# Fitting a helical minibinder to a DUF2203 family protein

We start with a 64-residue minibinder whose two helices lie against a largely helical face of our target, a DUF2203 family protein from Planctomycetota. Every structure and binding effect here, however plausible, is a prediction rather than a measurement.

The target: MVAEETLLTVGEVNQRLPLVKSIVKDIVGLHADISFRKQRLHSLRERHPAPKSADSVYEQEVQQMEDELSQDEARLEAFSDELLQIGGTLTDARVGRVDFPGDLSGERVYFCWQDGESEVLFWHAGVCDGASRVSLFQETGSGDFSADSGLGCDSDPGL

The starting binder: SSEESAREFKEILRPLLKNYQERKKAIEESGEGSSEARKTASSAFRRIEGLKEMIEALKKALSQ

This is the structural model for those sequences.
Amino acid sequence: MVAEETLLTVGEVNQRLPLVKSIVKDIVGLHADISFRKQRLHSLRERHPAPKSADSVYEQEVQQMEDELSQDEARLEAFSDELLQIGGTLTDARVGRVDFPGDLSGERVYFCWQDGESEVLFWHAGVCDGASRVSLFQETGSGDFSADSGLGCDSDPGL
Amino acid sequence: SSEESAREFKEILRPLLKNYQERKKAIEESGEGSSEARKTASSAFRRIEGLKEMIEALKKALSQ
């Protein structure tokens, strides 16, 4: 059994990216397909809110669509579990964003990778959405990563 | 670094490769030609290719 949390270096995360990219390709594709089919089902139910017969060909087709969506949502969750096996937490299935717990100069952070990026380019300190990612290659006057950087990730100092 | 690479191989990569190879083998032995089976086989193949790339990188770190 792997420890609950293993902190990774940025190099270790980058070493895992070939597998991460493979898993995320499946996640992004399946998520987009599920989203499209959910919208179609929603539209169908708006036009036919109260079917008169449960045995109708229409209702049987709607039920099959629902069953297929349920199976595919379980597949999406299984892909997310594959990422967890290599230390990655899926944070946004639409864009394929993954966080890895990491150690950056002695500080616990999340290294953040998103589908389309060739390597890990960003990190964040706490619970953040993708808009609050800090560049690993940011050129500042300090040269160190500091709690006083003023970057927009919400690292609540009172907690 | 050699010791860290060997640990990663033994504890993480080798079990994953075995699992994906078993998944691929199971699909091939089923003989199923459905679209869903082909997608699943393609995904397993891509997983194995990604792992082989990771293993090659680790072998370079271990080759001293």

From the binder's second helix, Arg47 lies across the target's Leu19, Ser22 and Ile23, hydrogen-bonds to Ser22, and forms salt bridges with Asp26 and Glu82. Binder Met54 covers the target's Arg16, Pro18 and Leu19. From the first helix, Tyr20 and Arg23 reach target Glu82. Each candidate makes swaps in the current lead, our best binder so far.

## 1. Glu8→Asp, Arg23→Gln, Glu36→His and Leu58→Tyr

With these four swaps, predicted affinity decreases. The shorter Asp8 loses a salt bridge to target Arg16, and the neutral Gln23 loses one to target Glu82. His36 picks up contact with target Arg75, while Tyr58 finds no steady partner. The lost charge pairs may be responsible, but we cannot separate the swaps.

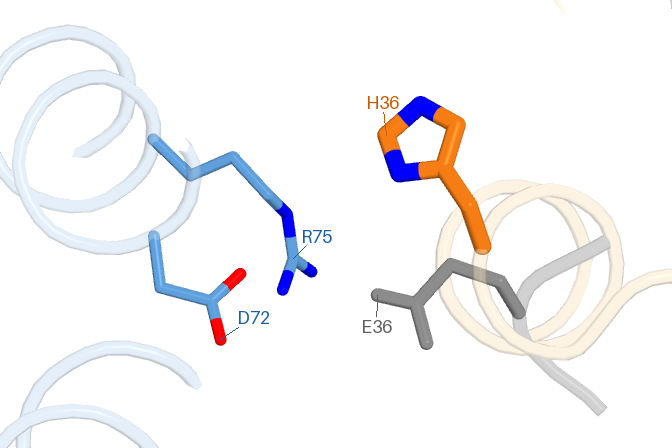
Glu36→His near target Asp72 and Arg75, with the old side chain gray, the new one orange and target residues blue. Here and below, any dashes link polar atoms that lie close in one sampled model; a bond that most other predictions lack is treated as absent in the text.

## 2. Glu32→Asp and Ser43→Arg

This pair is predicted to bind better, and it becomes the current lead. Ser43 offers a hydrogen bond to target Asp26, whereas the longer arginine lies against both Asp26 and Phe79, despite the like charge of target Arg75 nearby. Loop position 32 has no steady target contact either way. The added surface may help, though neither swap is tested alone.

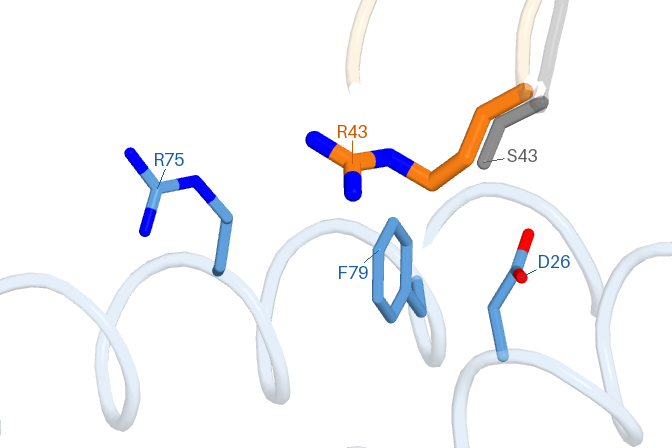
Ser43→Arg with target Asp26, Arg75 and Phe79.

## 3. Arg43→Ser and Glu56→Ala

The modelled interaction is about as strong as before, so the lead stays. Serine gives up target Phe79 and recovers its hydrogen bond to Asp26, while binder Arg46 regains contact with target Lys25. Position 56 remains clear of the target. So we should be cautious about crediting Arg43 for the previous gain.

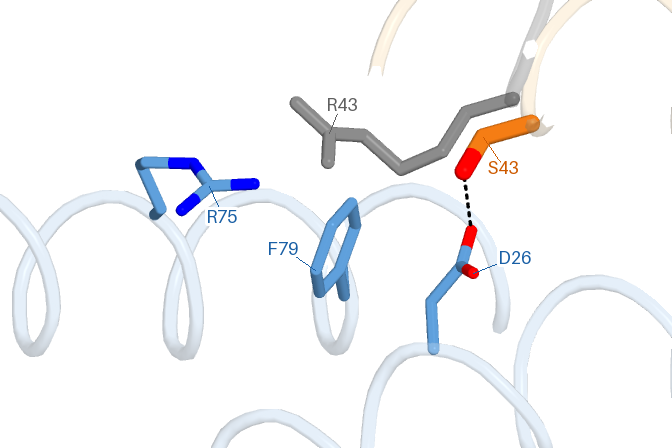
Arg43→Ser with target Asp26, Arg75 and Phe79.

## 4. Phe9→Lys and Ile12→Thr

Together, these swaps are predicted to destabilize the complex. In the lead, Phe9 rests on target Arg16 and Ile86; lysine turns instead to a salt bridge with target Glu12. Thr12 loses a faint contact with target Gln85, and the binder shifts position. A new charge pair apparently cannot make up for two hydrophobic side chains.

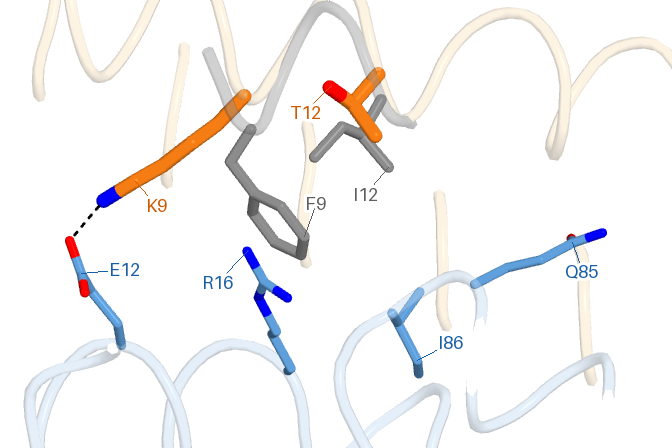
Phe9→Lys and Ile12→Thr with target Glu12, Arg16, Gln85 and Ile86.

## 5. Met54→Leu

Predicted affinity decreases sharply. Methionine spans the target's Arg16, Pro18 and Leu19, but leucine sits against Gln15 and Arg16. Binder Arg43 and Arg47 also lose packing against target Asp26 and Ser22, respectively. Both side chains are hydrophobic, so the difference probably lies in methionine's flexible, unbranched reach.

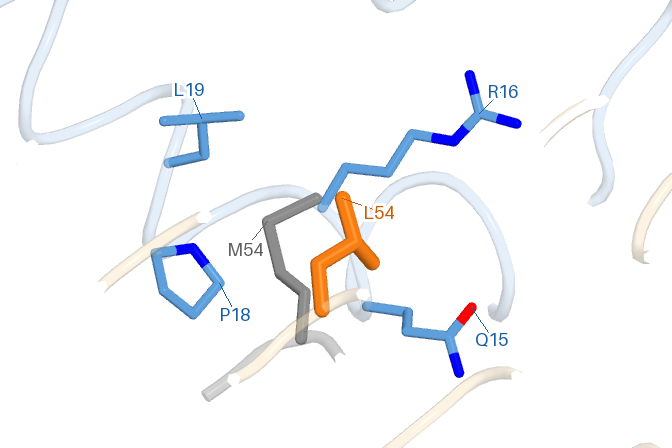
Met54→Leu with target Gln15, Arg16, Pro18 and Leu19.

## 6. Arg47→Lys and Glu53→Val

This candidate is far inferior by the score. Lys47 keeps the salt bridges to target Asp26 and Glu82 but loses the packing and hydrogen bonds at Ser22. Val53 only grazes target Pro18, where glutamate sits snugly. Arginine's broad guanidinium group seems to supply more than charge, although valine may share the blame.

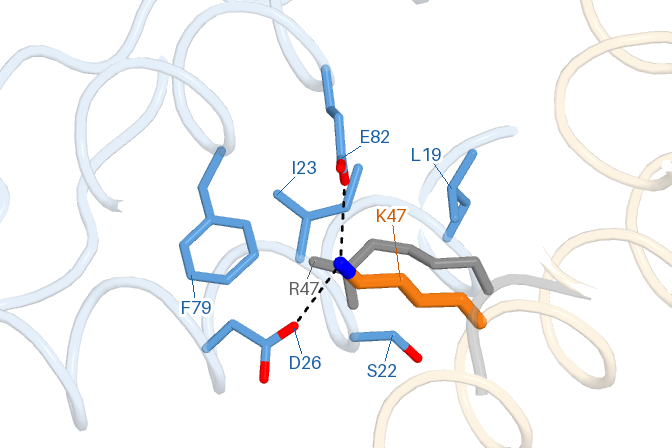
Arg47→Lys with target Leu19, Ser22, Ile23, Asp26, Phe79 and Glu82.

## 7. Phe9→Leu

Predicted affinity holds roughly level, and we keep Phe9. Leucine maintains contact with target Arg16 and exchanges Ile86 for Gln15. This first-helix position appears to accept a hydrophobic side chain without needing a ring.

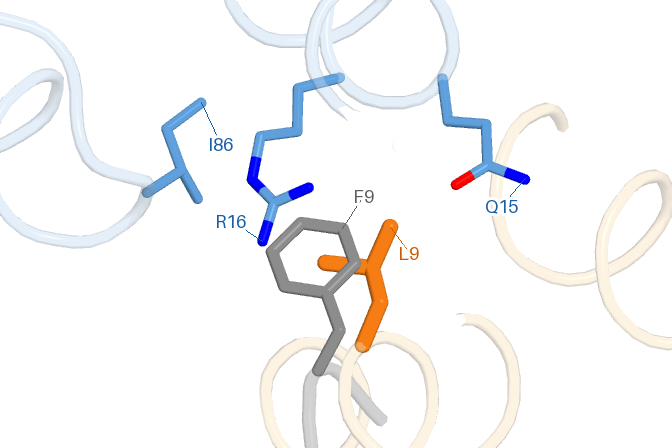
Phe9→Leu with target Gln15, Arg16 and Ile86.

## 8. Met54→Glu

The binder is predicted to bind much worse. No reliable bound arrangement emerges, so we have no new contacts to read. Glutamate would bring a charge to the nonpolar patch at target Pro18 and Leu19. Taken with the leucine result, this suggests that both shape and hydrophobicity matter here.

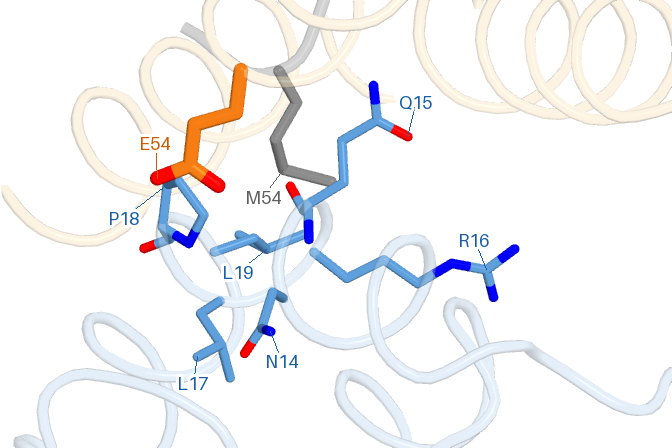
Met54→Glu laid onto the earlier design's pose, with target residues Asn14 through Leu19.

## 9. Arg46→Leu and Glu53→Leu

The modelled interaction gets far weaker, and the binder's placement becomes uncertain. Leucine cannot reproduce Arg46's salt bridge to target Asp26, and it may fit Pro18 differently from Glu53. Both candidates that replace Glu53 have now fared badly, but each also removes an arginine, leaving the cause open.

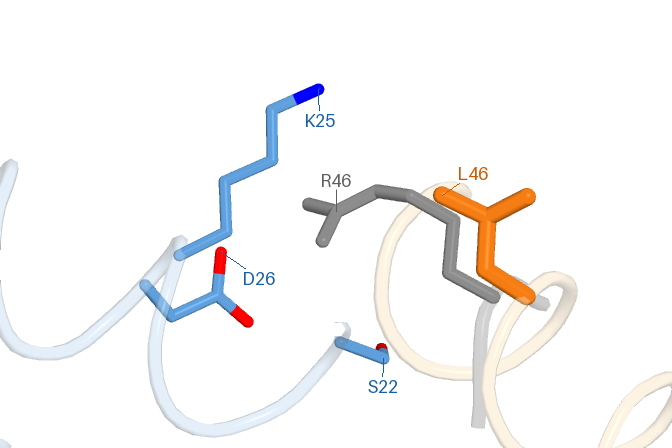
Arg46→Leu with target Ser22, Lys25 and Asp26.

## 10. Leu16→Glu

This single swap is predicted to destabilize the complex severely. Leu16, on the first helix, leans on target Gln85, while glutamate makes no lasting contact. Binder Tyr20 also loses its packing against target Glu82, and binder Arg47 its packing against Leu19 and Ser22. Leucine may therefore help hold neighboring side chains in place.

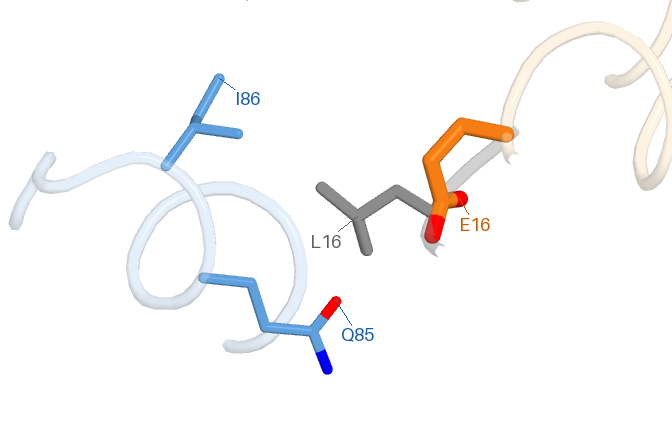
Leu16→Glu with target Gln85 and Ile86.

## 11. Ser5→Arg

Predicted affinity increases, giving us a new lead. Near the start of the first helix, serine just brushes target Glu12. Arginine forms a salt bridge with it and hydrogen-bonds to the backbone of Leu7, in a target loop. This swap comes alone, so it earns the credit, probably by combining reach with complementary charge.

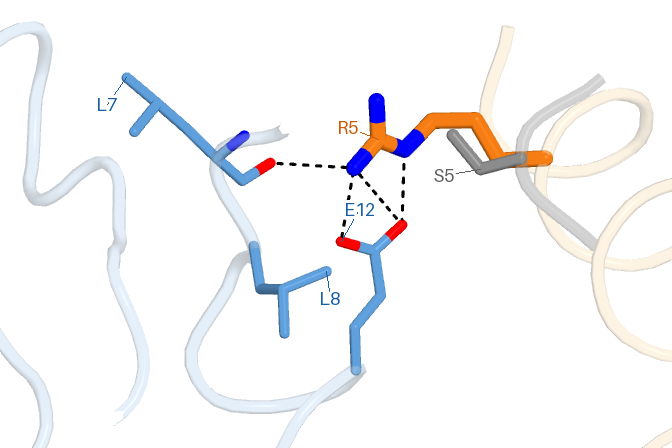
Ser5→Arg with target Leu7, Leu8 and Glu12.

## 12. Glu36→Asp

By the score, this candidate is on a par with the lead, which we retain. Glu36 now forms a salt bridge with target Arg75, and the shorter aspartate lets it go. That pair seems to contribute little.

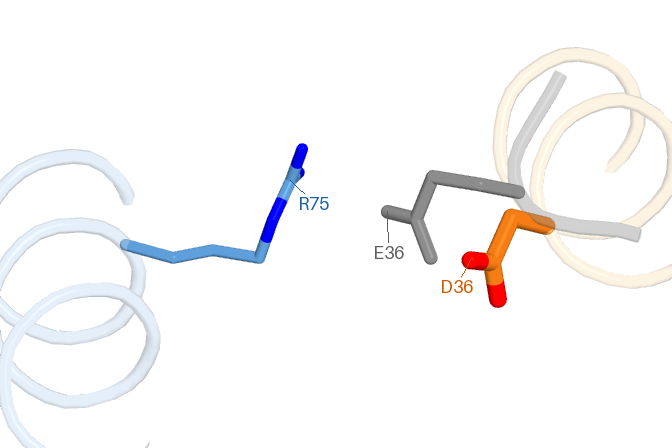
Glu36→Asp with target Arg75.

## 13. Ser2→Gln, Ile12→Leu, Gly50→Ala and Ala61→Val

The modelled interaction gets stronger, and all four swaps carry forward. Gly50 scarcely reaches target Pro18 and Leu19, whereas alanine's methyl group settles against both. Leu12 lightly meets target Gln85, and positions 2 and 61 make no steady target contact. Alanine, which also favors helices, is a plausible contributor, but the gain belongs to the group.

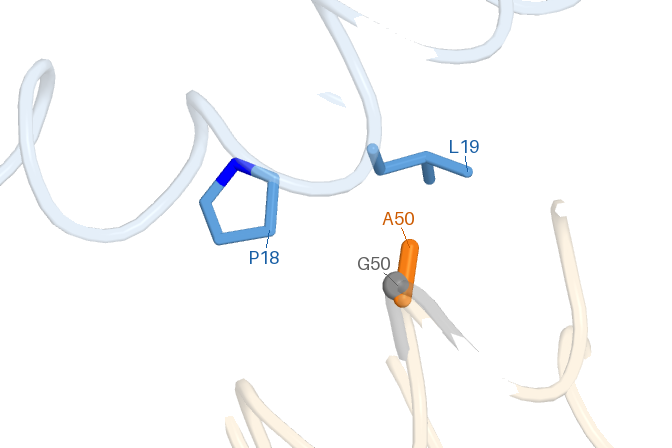
Gly50→Ala with target Pro18 and Leu19.

## 14. Arg43→Gln and Ala50→Phe

Predicted affinity decreases steeply, and no dependable docking remains. Arg43's contacts with target Asp26 and Phe79 looked dispensable when we restored serine. Suspicion therefore falls on phenylalanine, which may be too bulky for alanine's space against target Pro18 and Leu19, though this pair cannot prove it.

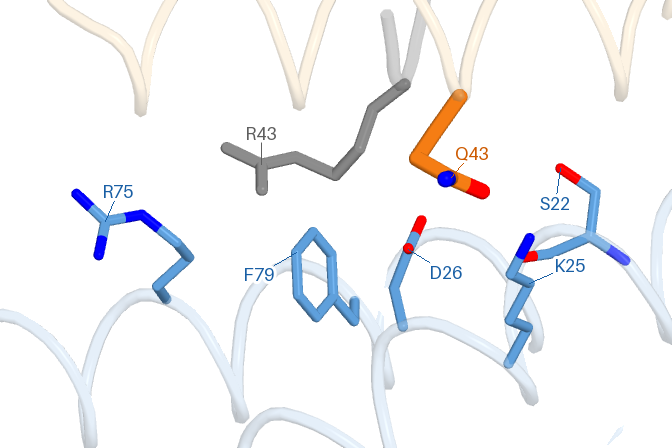
Arg43→Gln laid onto the earlier design's pose, with target Ser22, Lys25, Asp26, Arg75 and Phe79.

## 15. Tyr20→Arg

The swap is predicted to leave the complex about as stable, so Tyr20 stays. Tyrosine lies against target Glu82 and hydrogen-bonds to it; arginine substitutes a salt bridge. Elsewhere, binder Phe9 gains contact with target Ile86 while binder Arg47 loses Leu19. The exchanges appear to balance.

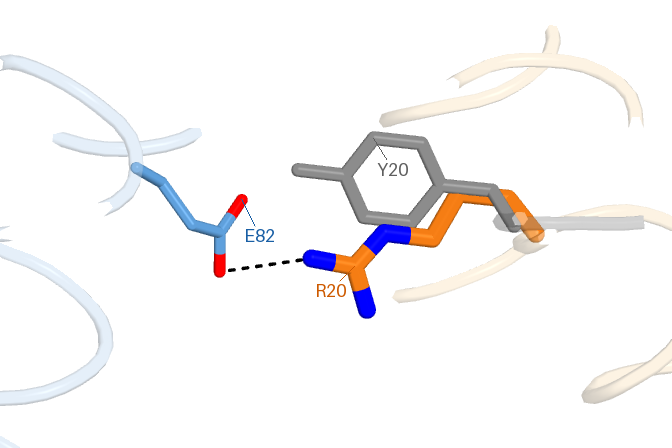
Tyr20→Arg with target Glu82.

## 16. Glu36→Asp

Tried in the updated lead, this swap again leaves predicted affinity essentially unchanged. The salt bridge to target Arg75 disappears as before, reinforcing the impression that it is optional. We keep Glu36.

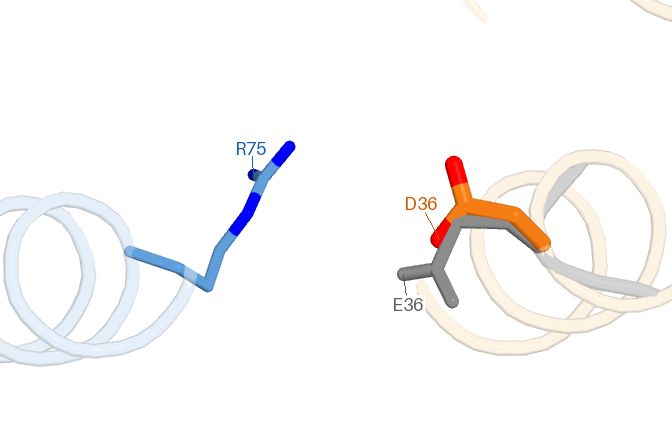
Glu36→Asp with target Arg75.

## What the predictions favor

Our best design is candidate 13: SQEERAREFKELLRPLLKNYQERKKAIEESGDGSSEARKTASRAFRRIEALKEMIEALKKVLSQ

It carries Ser2→Gln, Ser5→Arg, Ile12→Leu, Glu32→Asp, Ser43→Arg, Gly50→Ala and Ala61→Val. Its interface is modelled with confidence, and it is predicted to bind far better than the starting design.

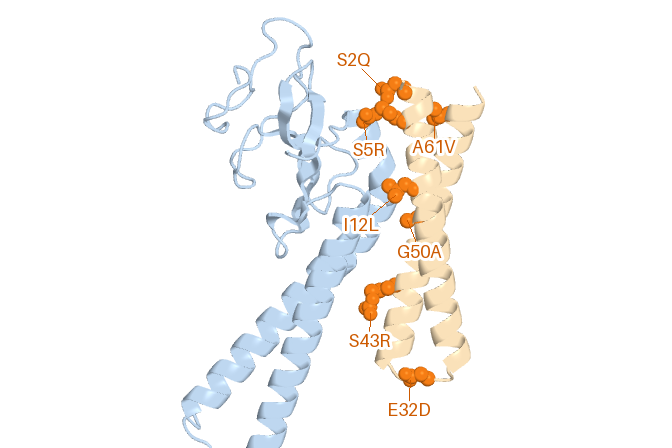
The final complex, with the target pale blue, the binder pale orange and side chains that differ from the start as orange spheres.

The predictions favor close, nonpolar cover for the target's Pro18 and Leu19: a flexible methionine at binder position 54 and, less certainly, a small alanine at 50. Binder Arg47 appears to anchor the polar region around target Ser22, Asp26 and Glu82, with Arg46 and Glu53 worth preserving alongside it. On the first helix, the models favor arginine at 5 to reach target Glu12 and the Leu7 backbone, leucine at 16, and a hydrophobic residue at 9.

Binder positions 20, 36 and 43 look more forgiving. The changes to avoid are branching or charge at 54, an acid at 16, and probably bulk at 50 or lysine in place of Arg47.